The target is a bacterial helix-turn-helix transcriptional regulator.

Target sequence: MMKPSKIRERYAEQLVANFDSKFFKVLSEPVRVQILKFLILNGSSDIGSIAQALPQDRSVISRHLKFMHEAEILSCEKVSRNVYYDVNAGAIREKLESIAVSIAKCMAECGPCAR

Starting minibinder: SMTVEEKIAAFEEKKSLLQTLKSNMEEFYNVLTGPSNRGKKAEVKRIIDLINEVLSGLQDPIDMLEDILAS

A model of the two together, with the target as the first chain:
């Protein structure tokens, strides 16, 4: 029979593992937060417009945009021959809601840890 | 596998990152003015509210793990 502290530790470990690591990896880079700022203020934009607003070179910005799109933080749309990025606000809300739900579930399940 | 201290540090790191995002979103909220930005302003507000909910919730597993260290 596991001690209550060991059961609680296991649930905390599962909670950490269930966090969307790509979402938090976006947050860990100041450049990516600046990209979010630009897109919130300016709306859907191509890479040239984004890169003009930031000090990093175009190739660095492109790599960040690709990662942020793979993480579902940004949407990507072709309009004619151009590719535009925008903030995927719905996905951001869903990720935050999922994290909040996961915390609540973990704490509720950890309460009766005497099994 | 992570130690209890390392798990606490992982949760504290997530809290710190979300606090930084919250600060940036609050700045965006304040600069989004006028009727053309009403939708964006409301969307930014919903994100801020969710960040606050997550930040408040993250203290619970930290407290639980700190109790383990104290026992």
């Amino acid at each position: 029979m596991m001690k209550p502290s060991k059961i609680r530790e296991r649930y905390a470990e599962q909670l950490v593992a269930n966090f969307d690591s790509k979402f938090f990896k976006v947050l860990s880079e100041p450049v990516r937060v600046q990209i979010l700022k630009f897109l919130i203020l300016n709306g859907s934009s191509d890479i040239g417009s984004i890169a003009q607003a930031l000090p990093q070179d175009r190739s660095v910005i492109s790599r960040h945009l690709k990662f942020m799109h793979e993480a579902e933080i940004l949407s990507c749309e072709k309009v004619s021959r151009n590719v535009y990025y925008d903030v995927n606000a719905g996905a951001i809300r869903e990720k935050l809601e999922s994290i909040a739900v996961s915390i609540a579930k973990c704490m509720a399940e950890c309460g009766p840890c005497a099994r | 596998s992570m130690t209890v201290e390392e798990k606490i540090a992982a949760f504290e790191e997530k809290k710190s990152l979300l606090q930084t995002l919250k600060s940036n979103m609050e700045e965006f909220y304040n600069v989004l003015t006028g009727p053309s930005n009403r939708g964006k302003k409301a969307e930014v507000k919903r994100i801020i509210d969710l960040i606050n909910e997550v930040l408040s919730g993250l203290q619970d597993p930290i407290d639980m793990l700190e109790d383990i260290l104290a026992s």

Every structure and change in binding described here is a computer prediction, not an experimental observation.

What happens when the binder has alanine in place of Leu18, glutamine in place of Lys45 and isoleucine in place of Val54? Computed binding goes up, and this mutant becomes the working design. Ala18 still touches the target's Phe24, while Ile54 keeps valine's contacts with the target's Leu96, Ile99 and Ala100 and adds Ile103. Position 45 makes no steady contact either way. The extra carbon at 54 may fill this hydrophobic surface better, though no swap is tested alone.

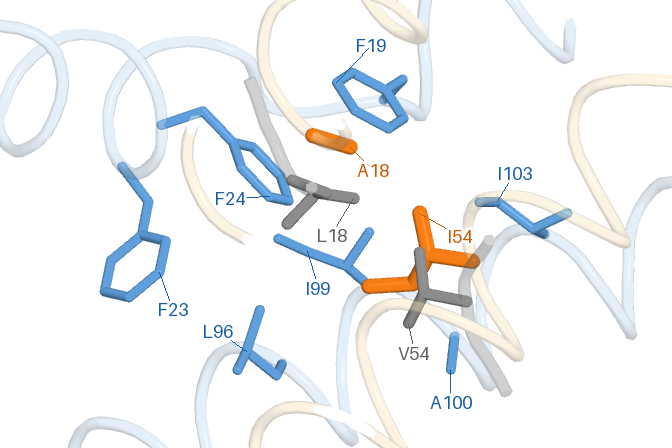
Ile54 and Ala18 by the target's Phe24, Leu96 and Ile103, with old side chains gray, new ones orange and target residues blue. In every panel, a dashed line is a polar contact in that particular model; a bond that most other predictions lack is treated as absent in the text.

How does the working design fare with leucine in place of both Ala18 and Glu27? Computed binding goes down sharply, so neither swap stays. Leu18 reaches the target's Phe19 as well as Phe24, but Leu27 gives up a salt bridge to the target's Lys37 and finds no steady partner. Crowding at 18 or that unreplaced contact could be responsible.

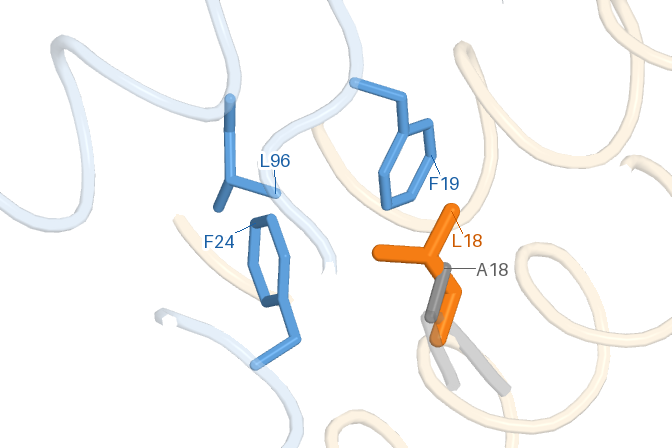
Leucine in place of Ala18, near the target's Phe19 and Phe24.

What about valine in place of Leu21, histidine in place of Phe28 and methionine in place of Asp60? Computed binding holds level, and the working design stands. Val21 adds the target's Ser28, while the more polar His28 keeps the target's Lys37 and Ile40 but loses Val33 and Leu36. Position 60 touches the target's Met107 as before. Gains and losses may cancel.

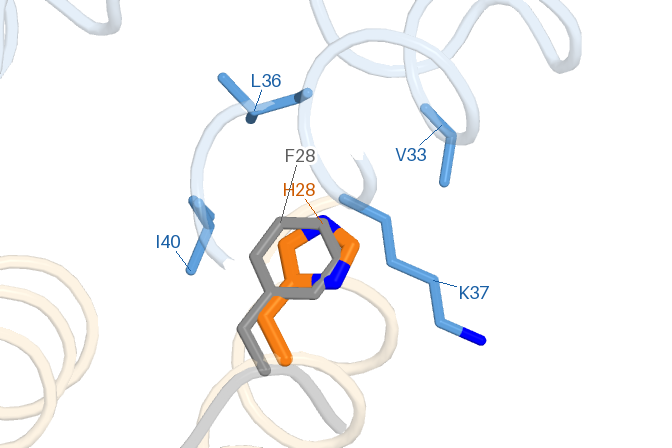
Histidine in place of Phe28, beside the target's Val33, Leu36, Lys37 and Ile40.

What comes of tryptophan in place of both Leu21 and Glu27, with tyrosine in place of Met64? Computed binding goes down a long way, and the mutant is dropped. Trp21 reaches further, to the target's Phe23, Ile73 and Ile92, and hydrogen-bonds to its Phe24 backbone. Tyr64 adds the target's Pro112. But Trp27 only packs against Lys37, and the binder's Lys7 loses its salt bridge to the target's Glu9. So much bulk may disturb how the helices sit.

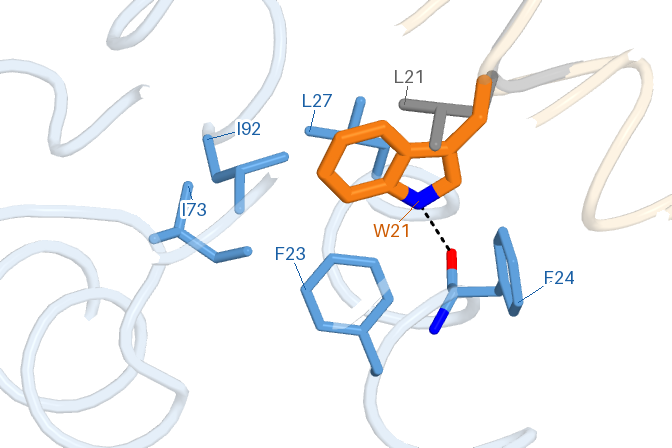
Tryptophan in place of Leu21, among the target's Phe23, Phe24, Ile73 and Ile92.

Suppose we put tryptophan in place of Leu32 and phenylalanine in place of Leu65? Computed binding goes down steeply, and both are discarded. Trp32, in the binder's loop, touches the target's Ile40 as leucine does, and Phe65 adds the target's Glu9 to Ala12. The binder's Val4 and Pro61 each lose a contact, but these changes hardly explain so large a fall.

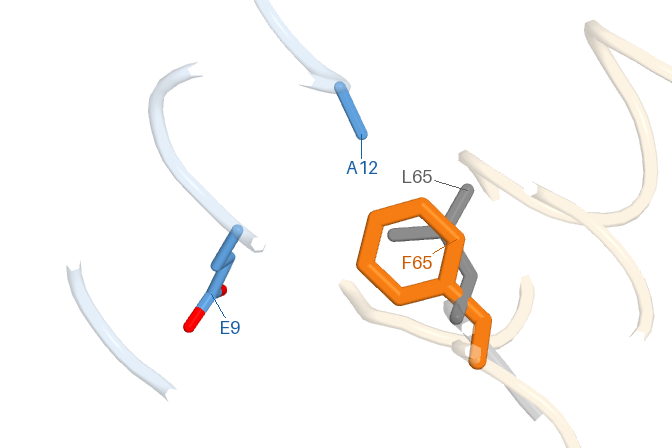
Phenylalanine in place of Leu65, next to the target's Glu9 and Ala12.

And tryptophan in place of Leu32, paired with lysine in place of Glu43? Computed binding goes down heavily, with no reliable placement of the binder, so the working design remains. Glu43 forms a salt bridge with the target's Arg93, which lysine would probably repel. Trp32, shared with the previous mutant, is also suspect.

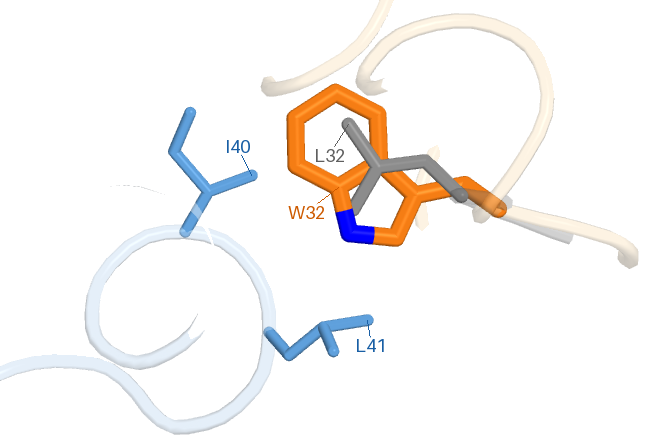
Tryptophan in place of Leu32, with the target's Ile40 and Leu41.

Where does leucine in place of both Ala18 and Lys40 lead? Computed binding goes down by a wide margin, and neither is kept. The binder shifts, and Leu40, unable to make lysine's hydrogen bond to the target's Ile40 backbone, merely grazes its Ala89. Leu18 still meets the target's Phe24. Both returns to leucine at 18 accompany large losses, suggesting that a small residue fits better.

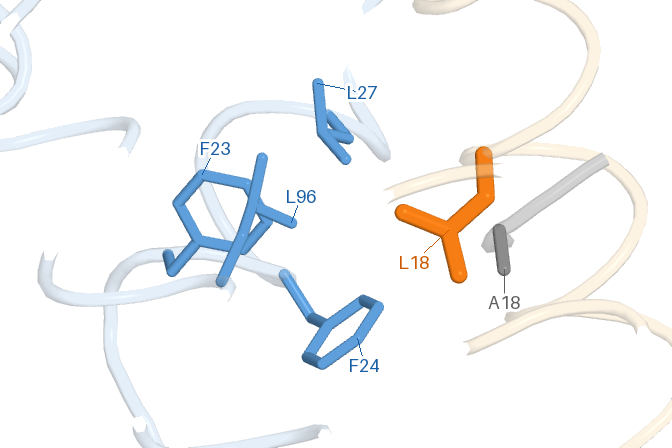
Leucine in place of Ala18, near the target's Phe23, Phe24 and Leu27.

What follows from methionine in place of Lys7, isoleucine in place of Glu27 and tyrosine in place of Phe28? Computed binding goes up, giving a new working design. Met7 trades salt bridges to the target's Glu9 and Glu13 for packing on Ala12 and Glu13. Ile27 likewise packs against the target's Lys37, and Tyr28 keeps the target's Ile40 and reaches Val87 while leaving Val33, Leu36 and Lys37. Those salt bridges appear dispensable when nonpolar contact replaces them.

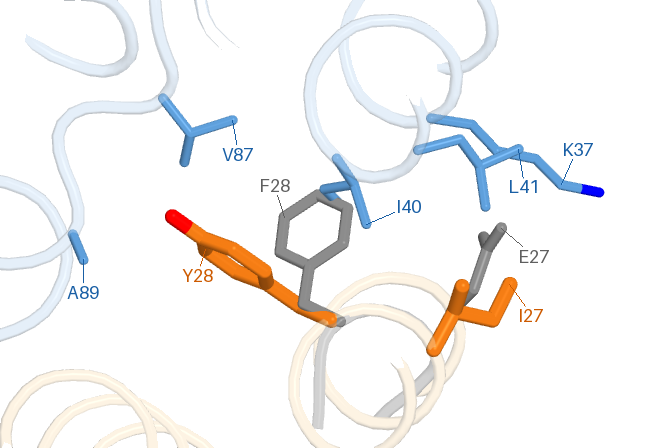
Tyr28 and Ile27 by the target's Lys37, Ile40 and Val87, with the old binder overlaid on the new pose.

Does anything change with phenylalanine in place of Leu17, tyrosine in place of Glu53 and glutamate in place of Ile68? Computed binding barely moves, and the swaps are left behind. Phe17 gains the target's Phe23 and Val26 but loses Ser28, and Tyr53 settles against its Ala100. Glu68 gives up isoleucine's packing on the target's Ser5 and Glu9, perhaps offsetting those gains.

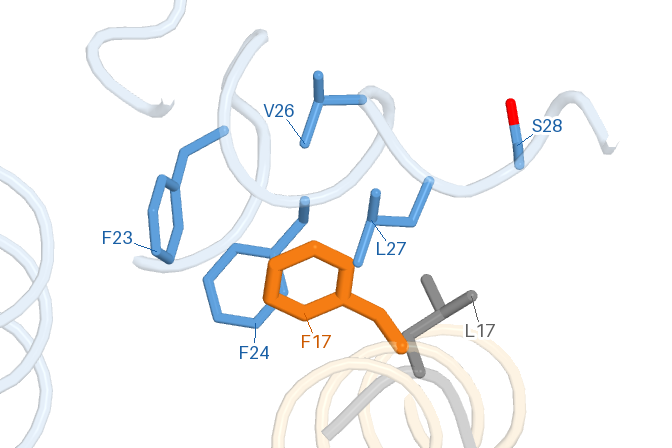
Phenylalanine in place of Leu17, beside the target's Phe23, Phe24, Val26 and Leu27.

How about isoleucine in place of Val4, glutamate in place of Asp63 and phenylalanine in place of Met64? Computed binding stays about the same, as does the working design. Ile4 keeps the target's Glu9, position 63 still has no steady partner, and Phe64 adds the target's Ser5 to Arg8. This end of the interface seems to accept larger residues without rewarding them.

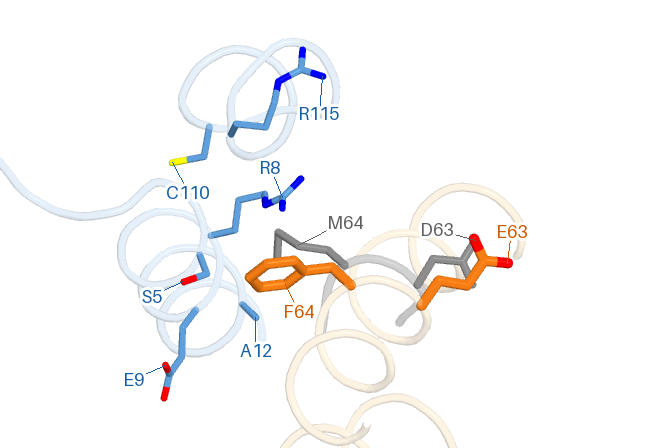
Phe64 and Glu63, with the target's Ser5, Arg8 and Cys110.

What do we get from phenylalanine in place of Ile27, leucine in place of Tyr28 and isoleucine in place of Leu50? Computed binding is essentially unchanged, so none is adopted. Phe27 adds the target's Val33, Leu28 exchanges its Val87 for Leu36 and Lys37, and Ile50 adds its Arg93. One set of hydrophobic side chains apparently serves about as well as the other.

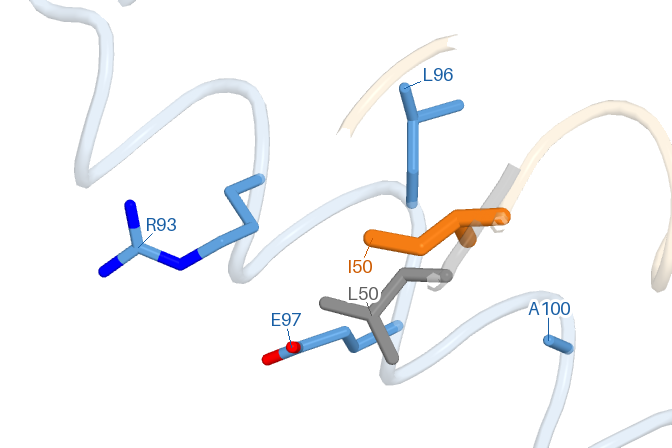
Isoleucine in place of Leu50, against the target's Arg93, Leu96 and Glu97.

What is the effect of tyrosine in place of Leu17 and valine in place of Asn24? Computed binding goes neither up nor down appreciably, and the working design continues. Tyr17 touches the same target residues as leucine: Phe24, Leu27 and Ser28. Val24 keeps the target's Leu36 and trades Ile40 for Lys37, so little new surface seems to be covered.

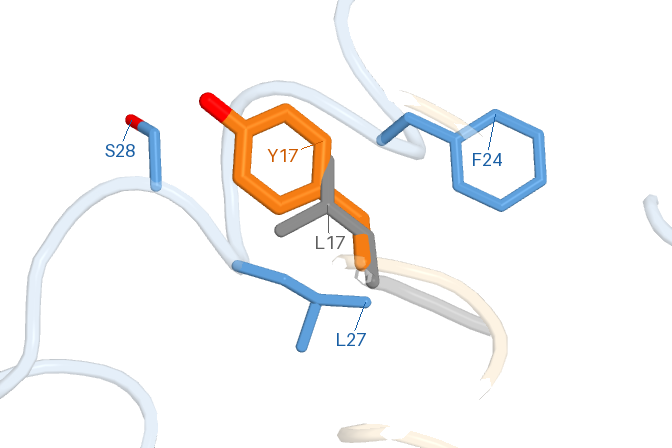
Tyrosine in place of Leu17, by the target's Phe24, Leu27 and Ser28.

Now, what of valine in place of Ala10, arginine in place of Lys14 and valine in place of Leu21? Computed binding goes down, and the mutant is set aside. Val10 packs on the target's Val16, and Arg14 hydrogen-bonds to the backbone of its Leu15, Val16 and Phe19. However, Val21 lacks leucine's reach to the target's Phe23 and Leu96, and the binder's Leu17 loses its former partners. The new hydrogen bonds may not repay the lost packing.

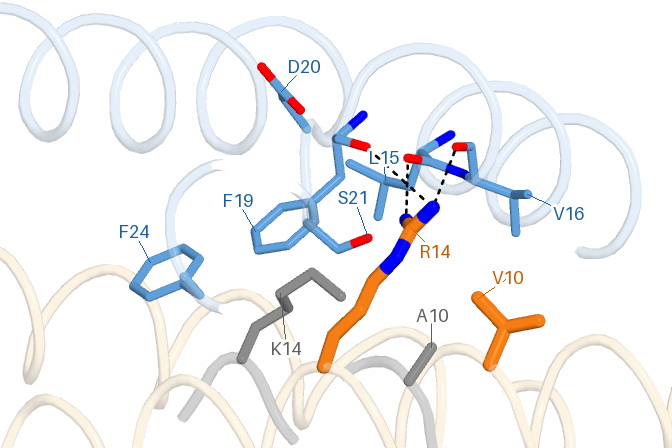
Arg14 and Val10, near the target's Leu15, Val16 and Phe19.

How do methionine in place of Lys14 and asparagine in place of Glu43 perform? With these, computed binding goes down, and neither is retained. Met14 trades the target's Phe24 for Val16, and Asn43 reduces the salt bridge with the target's Arg93 to a hydrogen bond. Charge may matter at either position, even though new salt bridges form elsewhere.

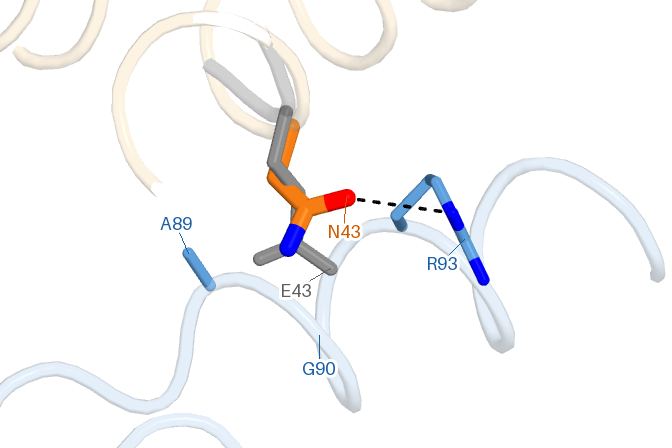
Asparagine in place of Glu43, beside the target's Ala89 and Arg93.

What if we have isoleucine in place of Leu21 and lysine in place of both Ile27 and Ile54? Computed binding goes down drastically, no dependable pose emerges, and the mutant is rejected. Ile54 lies against the target's Leu96, Ile99, Ala100 and Ile103, where burying a charge would probably be costly. Lys27 would also face the like-charged Lys37 of the target.

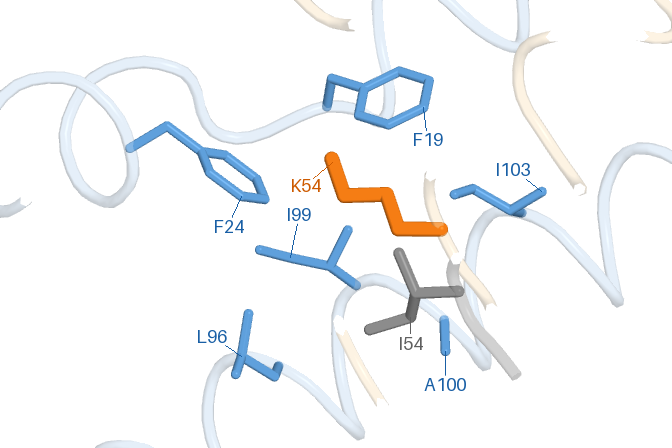
Lysine in place of Ile54, with the target's Leu96, Ile99, Ala100 and Ile103.

What results from phenylalanine in place of Tyr28 and valine in place of Pro61? Computed binding goes up, and this becomes the working design. The restored Phe28 leaves the target's Val87 and again covers Val33, Leu36, Lys37 and Ile40. Where proline only brushes the target's Leu15, Val61 packs on its Met107, and removing a proline may also steady the helix. Either swap could carry the gain.

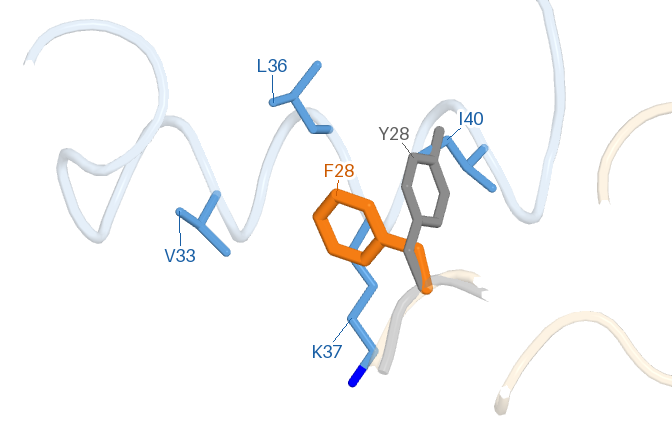
Phenylalanine in place of Tyr28 by the target's Val33, Leu36, Lys37 and Ile40, with the old binder overlaid on the new pose.

What happens with glutamine in place of Arg46, leucine in place of Ile54 and isoleucine in place of Val61? Computed binding goes down, so the working design is kept. Gln46 removes a positive charge near the target's Arg93, and Ile61 adds its Ile103 and Cys106. But Leu54 loses the target's Phe19 and Leu96 while gaining Phe24, and the binder's Glu43 loses its salt bridge. Those losses may outweigh the gains.

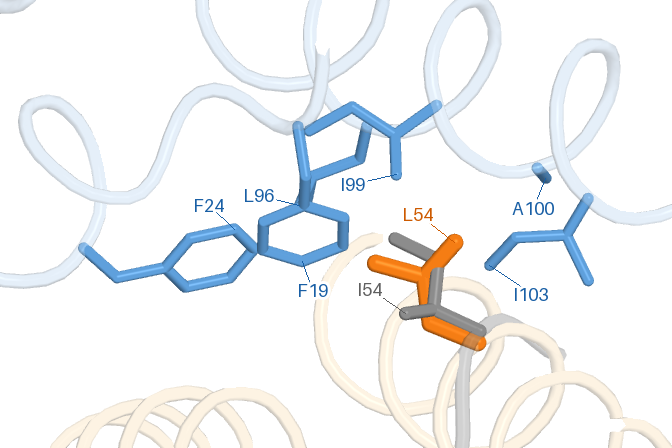
Leucine in place of Ile54, among the target's Phe19, Phe24, Leu96 and Ile103.

The best design overall is therefore the working design, with far stronger predicted binding than the start. It carries six swaps, giving Met7, Ala18, Ile27, Gln45, Ile54 and Val61.

Final sequence: SMTVEEMIAAFEEKKSLAQTLKSNMEIFYNVLTGPSNRGKKAEVQRIIDLINEILSGLQDVIDMLEDILAS

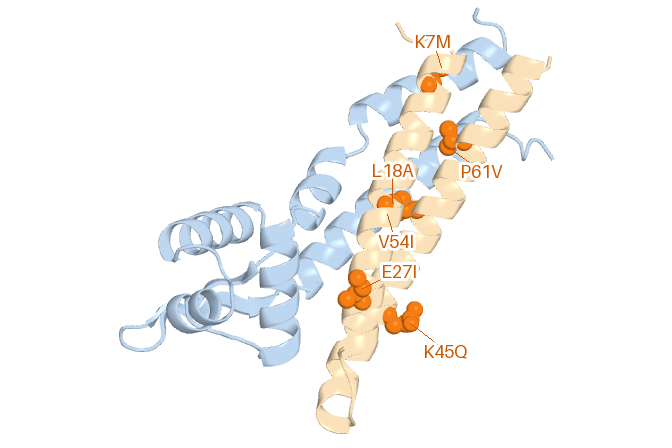
The final complex, with the target pale blue, the binder pale orange and the changed side chains as orange spheres.

So what does this target want from a binder? The predictions favor two helices presenting well-fitted, mostly hydrophobic side chains, although every inference comes from combined swaps. On the first helix, they favor Met7 and Phe11 against the target's Ala12 and Val16, a small Ala18 with Leu21 against its Phe24, and Phe28 across its Val33 to Ile40. On the second, they favor Leu50, Ile54 and Leu58 along the target's Leu96 to Ile103, and Val61 on its Met107.

Among polar contacts, the predictions favor keeping the binder's Lys14 near the target's Ser21, Lys40 on the target's Ile40 backbone and Glu43 opposite its Arg93. Binder positions 4, 17 and 28 tolerate some hydrophobic variety. They weigh against leucine at 18, tryptophan at 21 or 32, and lysine at 27, 43 or 54, and they do not reward extra contacts for their own sake.